Mutating a minibinder against nicotine blue oxidoreductase

The target is nicotine blue oxidoreductase from Actinomycetota.

Target sequence: MSDAVVGVVLAAGAGTRYGSPKVLAHDGLWLRTAVQALTDGGCDQVIVVLGAADVTVPDGATAVHAPHWERGMSASFAAGLEAASDAAYVVVHVVDTPDVGPEVVHAVLDAAPRTGLARAVFDGRPGHPVVLARRHLEAAAASASGDSGAREFLRGRDDVIAVECAQWATGIDHDYR

Starting binder sequence: SSDDEREREFRRRLENLFRAFQRNMRQFEEAMAELEADDDASEEAYEEAYRYLYVMMEAGEEILEKILREFSQ

Computed backbone of the complex, before any changes:
């Protein structure tokens, strides 16, 4: 078992509303932004989960292909957690909230040890990153369904620490060009 | 005093925003440098890099407005 903190960027989707896979957005700049936020925010390693598009990931990150990415976010989420199964903490992030920086990642990761589960909120709206301790990884992967990543696992729990992050970021996702 | 604490917090919030701005500008400049080095870079790729900068500037403006509202009282 490892003491590592592993970041996971969910970048497998086709980006139907955006008009192209979001991993390709801005010539990979959004992907680089997410990877840098995780790295500078405290992750020892970063895994990028790919699917619809095949890209060269930023230096310092490792690519993993989600074999069933077309089934929705749940398949990509499960593939990412499996790839990071040895980590003490997994920090799950996305590509489409580019203004979420390392300060947010650091704050959520710092809160996670209290219960093993923490998530960013932006003026109370749940968002990413989500931090999961190792003991939760199997159950979180098993509970994911459809286009739901961590949301199904976190629903209704009273042990998820909500970290208000509006001071650093809007957390607004960019669904359209 | 509590006024001193409030002023330090205001300064800290502005410093965080400025660091985020500097980081975002550095990423944008690196992206532009890569595009200039790529003989196959399309006009669309340049436009996408500028859209990144615009998105990040709009987010920064929203955060600044929140800071000013919170600390203007």
């Amino acid at each position: 078992m490892s003491d590592a903190v592993v970041g996971v960027v969910l970048a497998a989707g086709a980006g139907t509303r955006y008009g192209s896979p979001k991993v390709l957005a801005h010539d990979g700049l959004w992907l680089r932004t997410a990877v840098q936020a995780l790295t500078d925010g405290g992750c020892d390693q970063v895994i990028v989960v790919l699917g619809a598009a095949d890209v060269t990931v930023p230096d310092g990150a490792t690519a993993v292909h989600a074999p069933h990415w077309e089934r929705g976010m749940s398949a990509s989420f499960a593939a990412g957690l499996e790839a990071a199964s040895d980590a003490a903490y997994v920090v799950v992030h996305v590509v489409d909230t580019p203004d979420v920086g390392p300060e947010v990642v650091h704050a959520v990761l710092d809160a996670a040890p209290r219960t093993g589960l923490a998530r960013a909120v932006f003026d109370g709206r749940p968002g990413h990153p989500v931090v999961l301790a190792r003991r939760h990884l199997e159950a979180a992967a098993a509970s994911a369904s459809g286009d739901s990543g961590a949301r199904e696992f976190l629903r209704g729990r009273d042990d998820v620490i909500a970290v208000e992050c509006a001071q650093w970021a809007t957390g607004i996702d960019h669904d359209y060009r | 005093s509590s006024d001193d604490e409030r002023e330090r917090e205001f300064r800290r919030r502005l410093e965080n925003l400025f660091r985020a701005f500097q980081r975002n500008m550095r990423q944008f400049e690196e992206a532009m440098a890569e595009l200039e080095a790529d003989d196959d870079a399309s006009e669309e790729a340049y436009e996408e890099a500028y859209r990144y900068l615009y998105v990040m500037m709009e987010a920064g403006e929203e955060i600044l407005e929140k800071i000013l509202r919170e600390f203007s009282q």

Every structure and outcome here comes from a model's prediction of the interface, and none from an experiment.

What does Lys66Arg, in the binder's second helix, do to the starting design? Predicted affinity increases greatly. Lysine forms a salt bridge with target Asp123, and arginine keeps it while adding a hydrogen bond to the backbone of target Ala166. Its broad guanidinium group probably lets it reach both partners, which seems to outweigh the loss of salt bridges from binder Glu44 and Glu48 to target Arg177. This design becomes the template, the best so far and the basis for the next trial.

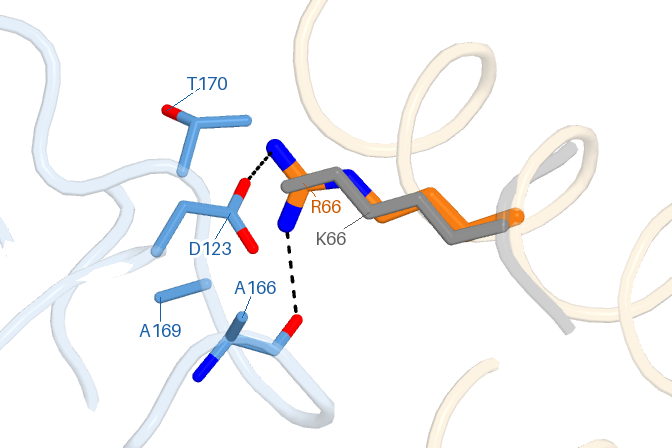
Lys66Arg with target Asp123 and Ala166, showing the old side chain in gray, the new one in orange and target residues in blue. Each close-up shows one of several predicted models, with close polar atoms joined by dashes; the text follows the consensus of the predictions, so the two can differ.

How does the template respond to Ala31Gly, Glu48Ala and Val55Pro together? It is predicted to bind far more weakly, and the mutations are dropped. In the template, Ala31 rests against target Leu29, Glu48 hydrogen-bonds to target Trp30, and Val55 lies against target Trp30 and His174. The variant cannot be placed reliably on the target. Glycine and proline both tend to unsettle helices, and alanine cannot make the side-chain hydrogen bond, so any of the three could be responsible.

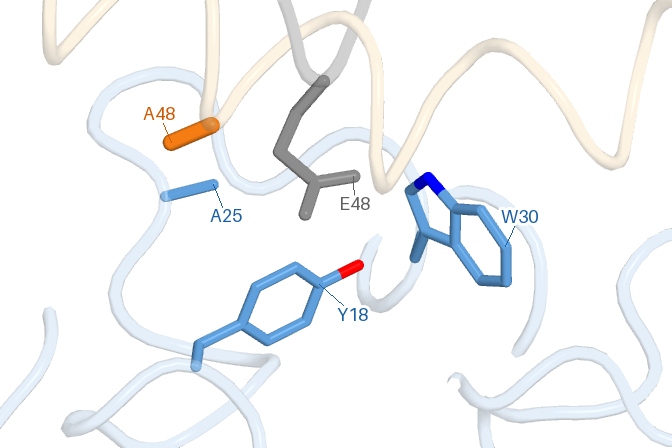
Glu48Ala, overlaid on the template's pose, with target Tyr18, Ala25 and Trp30.

What about Gln27Leu alone, in the first helix? It comes out far behind in the prediction and is set aside. Glutamine hydrogen-bonds to target Thr33, which leucine's side chain cannot do. That loss may matter in this template, but the variant's position is too uncertain to confirm it.

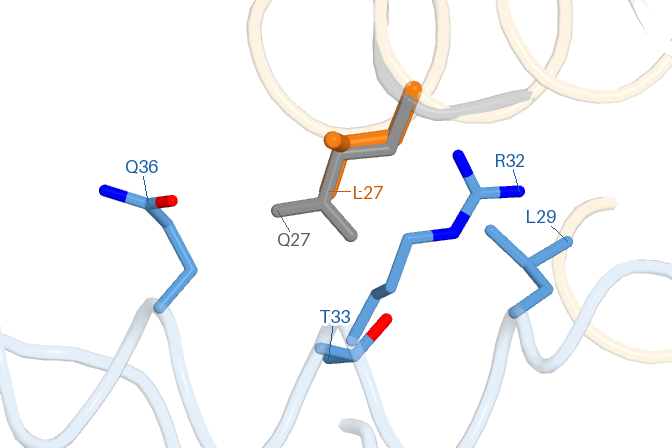
Gln27Leu, overlaid on the template's pose, with target Leu29, Arg32, Thr33 and Gln36.

What follows from combining Arg12Glu, Ala49Ile and Ala59Pro? Predicted affinity decreases sharply, so the template stands. Arg12 only grazes target Gln167, as Ala49 does target Leu29, while Ala59 sits against target Asp99. No dependable binding mode emerges for the variant. A proline within the second helix is a natural suspect, though the charge reversal and the added bulk are not tested separately.

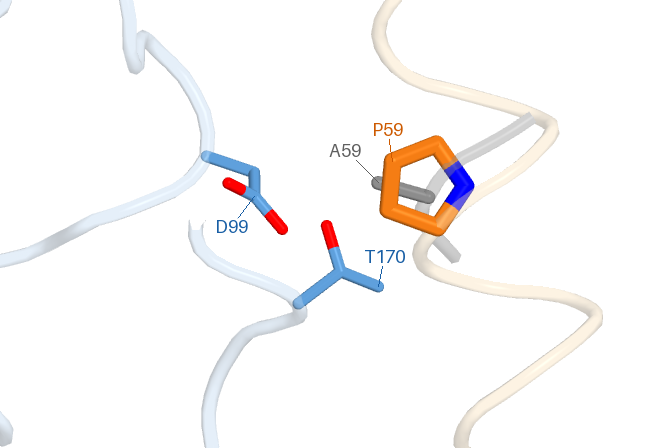
Ala59Pro with target Asp99 and Thr170.

Does Asn24His, in the first helix, make a difference? The variant is predicted to bind much more weakly and is not kept. Asn24 has no consistent contact with the target, and the model finds no convincing placement for the variant, so the contacts leave this result unexplained.

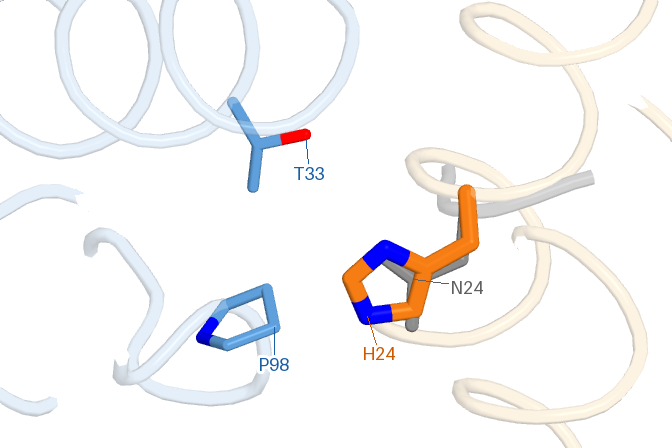
Asn24His with target Thr33 and Pro98.

How does Ala59Asn fare? It is predicted to destabilize the complex severely and is discarded. Asparagine keeps alanine's contact with target Asp99, adds a hydrogen bond to it and reaches target Thr170. However, binder Ile63 shifts from target Trp168 toward Thr170, while binder Asn16 moves against Trp168. The larger side chain may disturb the fit of the helix by more than a new hydrogen bond can repay.

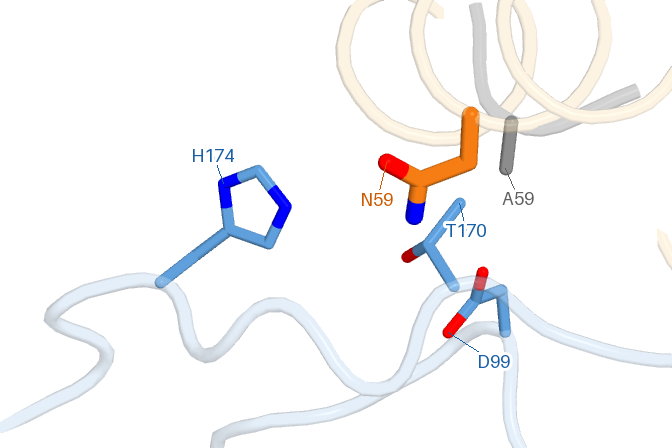
Ala59Asn with target Asp99, Thr170 and His174.

What happens when Asn16Glu, Glu48Asp and Val55Ile arrive together? The design is predicted to bind more tightly and becomes the new template. In the first helix, Asn16 only brushes target Trp168, whereas glutamate lies against it, hydrogen-bonds to it and also meets target Glu103. In the second, the shorter Asp48 trades a hydrogen bond with target Trp30 for one with target Tyr18 and touches target His26. Ile55 keeps valine's contacts with target Trp30 and His174, using a larger nonpolar side chain. Binder Ile63 and Arg66 also settle against target Gln167 and Ala166, respectively. The fit appears closer overall, but this trial cannot divide the credit.

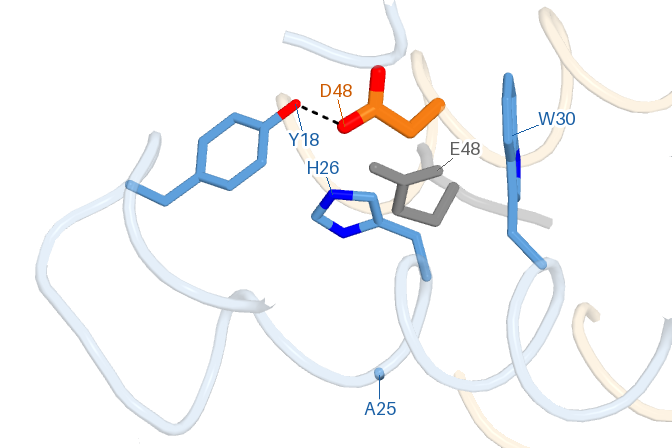
Glu48Asp with target Tyr18, His26 and Trp30.

What is the effect of Ser42Trp, in the loop between the binder's helices? Predicted affinity falls steeply, and serine stays. It makes only glancing contact with target Val23, and the tryptophan variant has no trustworthy placement. A large nonpolar ring may crowd this spot or alter the loop.

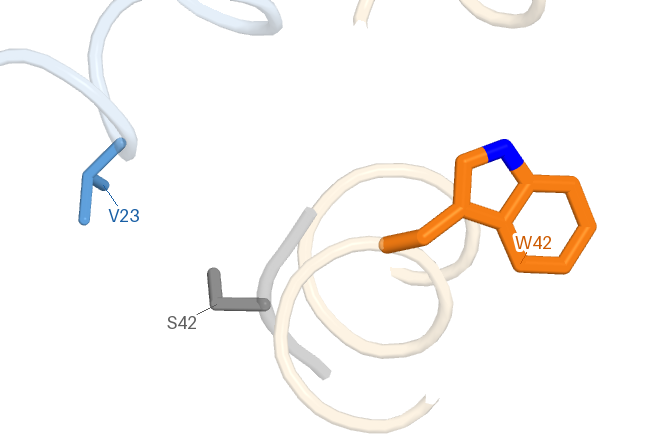
Ser42Trp, overlaid on the template's pose, with target Val23.

Where do Asn24His, Met56Ile and Ala59Ser together leave the design? Predicted affinity is about the same, and the template is retained. His24 now skims target Thr33, Pro98 and Asp99, so its earlier cost evidently depends on the surrounding sequence. Ile56 keeps methionine's contact with target Asp99 but loses Pro98. Ser59 stays against Asp99 and adds a hydrogen bond, as asparagine did, but with less bulk. That fits a preference for small residues at 59, although gains and losses could be cancelling here.

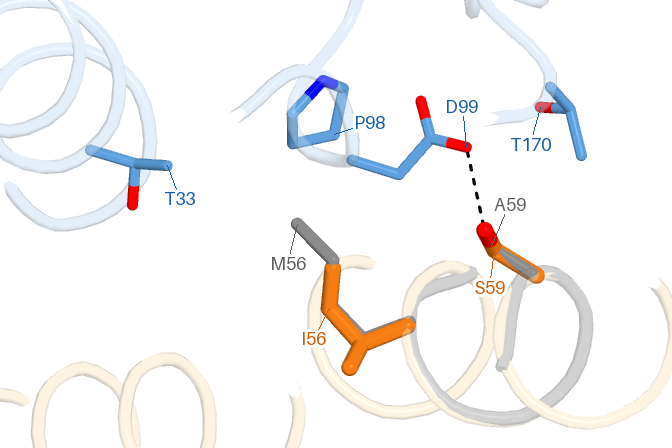
Met56Ile and Ala59Ser with target Pro98, Asp99 and Thr170.

What does Glu62Leu do in the second helix? The prediction hardly moves, and the mutation is not adopted. Both side chains lie against target Thr170, suggesting that this contact relies on their carbon atoms and does not need a charge.

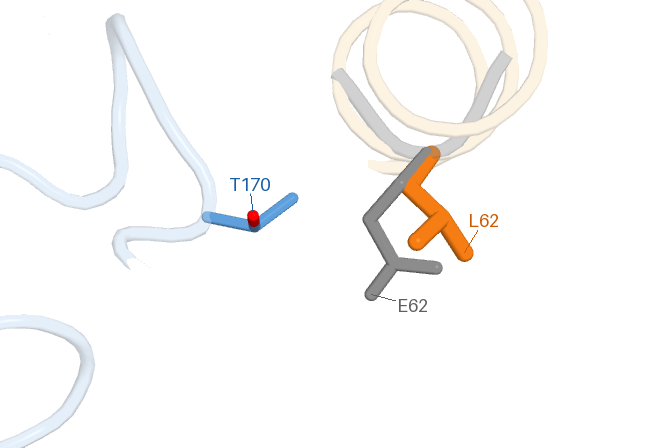
Glu62Leu with target Thr170.

How do Gln27Leu, Glu36Arg and Ala49Asn perform as a set? They come out level with the template in the prediction and are not carried forward. In this template, Gln27 no longer hydrogen-bonds to target Thr33 and touches the target only lightly, while leucine nestles against target Thr33 and Gln36. Having no bond to lose may explain why leucine is now tolerated, though the accompanying mutations could contribute. Neither residue at binder position 36 engages the target steadily, and Asn49 makes firmer contact with target Leu29 than alanine does.

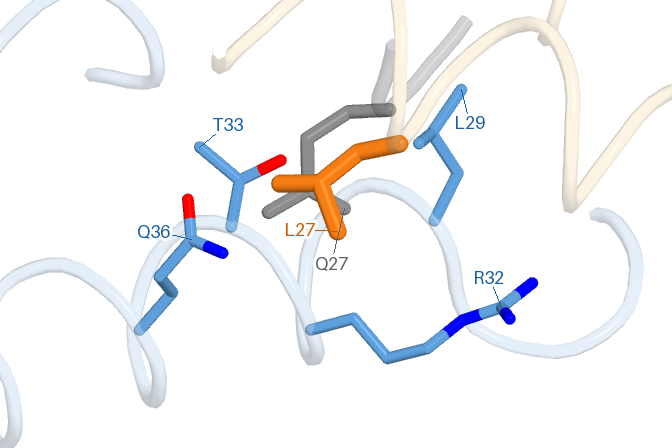
Gln27Leu with target Leu29, Arg32, Thr33 and Gln36.

What comes of Tyr52Phe, in the second helix? Predicted binding is essentially unchanged, so tyrosine remains. Removing the hydroxyl removes a hydrogen bond to target Thr33, but the ring still lies among target Leu29, Trp30, Thr33 and Pro98. Binder Gln27 and Ala45 also gain contact with target Thr33 and His26, respectively. The ring appears to matter more than its hydroxyl.

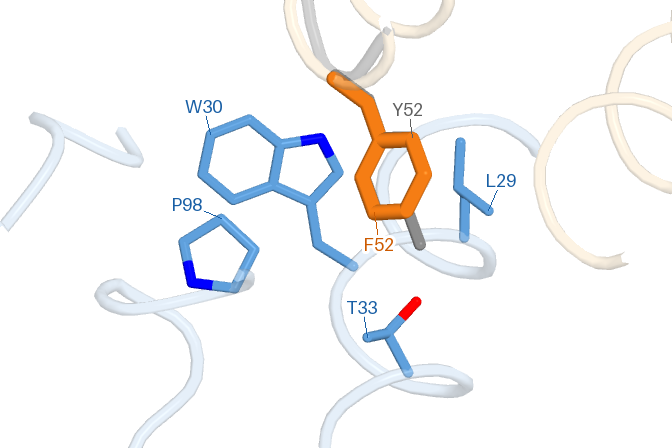
Tyr52Phe with target Leu29, Trp30, Thr33 and Pro98.

How does Ser42Val play out in the loop? It is predicted to destabilize the complex greatly and is left behind. As with tryptophan, the model cannot settle on a placement. Since even valine is costly, the loop may need serine's small size or polar hydroxyl; the faint contact with target Val23 does not account for so large an effect.

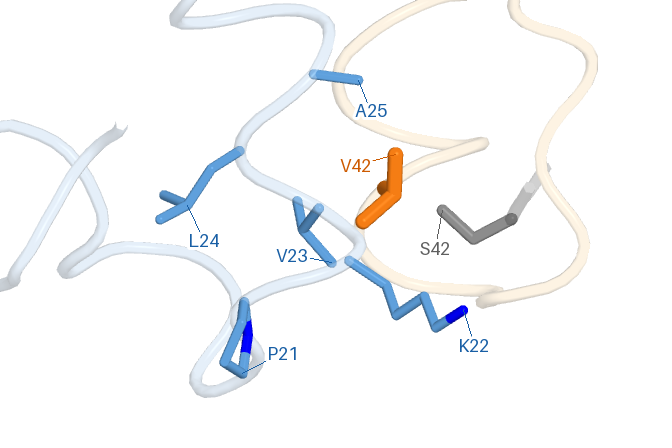
Ser42Val, overlaid on the template's pose, with target Lys22, Val23 and Leu24.

What does Glu16Gln change? Predicted affinity decreases, and glutamate is kept. Glutamine still hydrogen-bonds to target Trp168 but no longer fits closely against it or target Glu103. New contacts from binder Arg23 and Gln27 to target Gln36 apparently fail to compensate. This suggests that Glu16 contributes to the earlier three-mutation gain, and that its hydrogen bond alone is not enough.

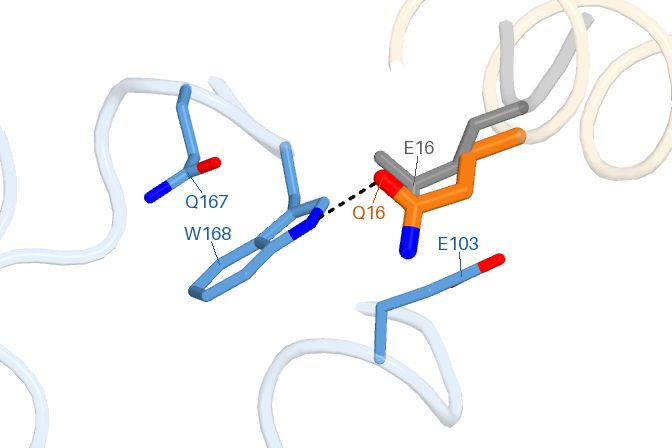
Glu16Gln with target Glu103, Gln167 and Trp168.

And what of Arg23Glu, in the first helix? The variant is predicted to bind more weakly, leaving the template unchanged. Arginine lies against target Pro102 and forms a salt bridge with target Glu103. Glutamate loses both and merely grazes target Gln36, while binder Glu16 loosens against target Trp168. Placing a negative charge near Glu103 probably turns attraction into repulsion.

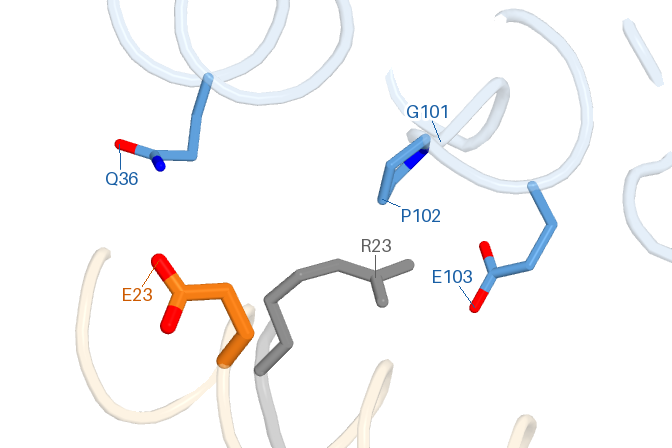
Arg23Glu with target Gln36, Pro102 and Glu103.

The best design overall carries Asn16Glu, Glu48Asp, Val55Ile and Lys66Arg, and is predicted to bind far more tightly than the starting design.

Final binder sequence: SSDDEREREFRRRLEELFRAFQRNMRQFEEAMAELEADDDASEEAYEDAYRYLYIMMEAGEEILERILREFSQ

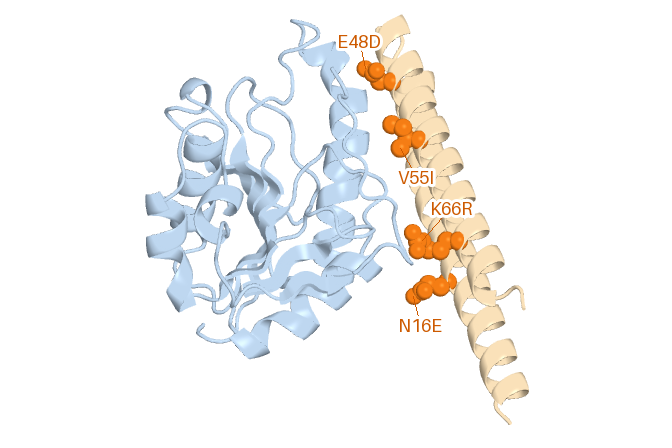
The final complex, with the target in pale blue, the binder in pale orange and side chains that differ from the start as orange spheres.

What, then, does this target want from a binder? The predictions favor arginine at 66 for target Asp123 and the Ala166 backbone, arginine at 23 for target Glu103, and glutamate at 16 against target Trp168. They support an aromatic ring at 52 among target Leu29, Trp30, Thr33 and Pro98, and a small residue at 59 beside target Asp99. Asp48 near target Tyr18 and Ile55 against target Trp30 and His174 are favored only as part of a group. Binder Glu34, Arg51 and Ile63 also hold the modelled interface, at target Arg32, Asp175 and Trp168 respectively, but are never varied. Position 62 accepts glutamate or leucine.

The predictions disfavor valine or tryptophan at 42, asparagine at 59, glutamine at 16 and glutamate at 23. Helix prolines look risky, though they appear only alongside other mutations, and the effects of His24 and Leu27 depend on the rest of the sequence.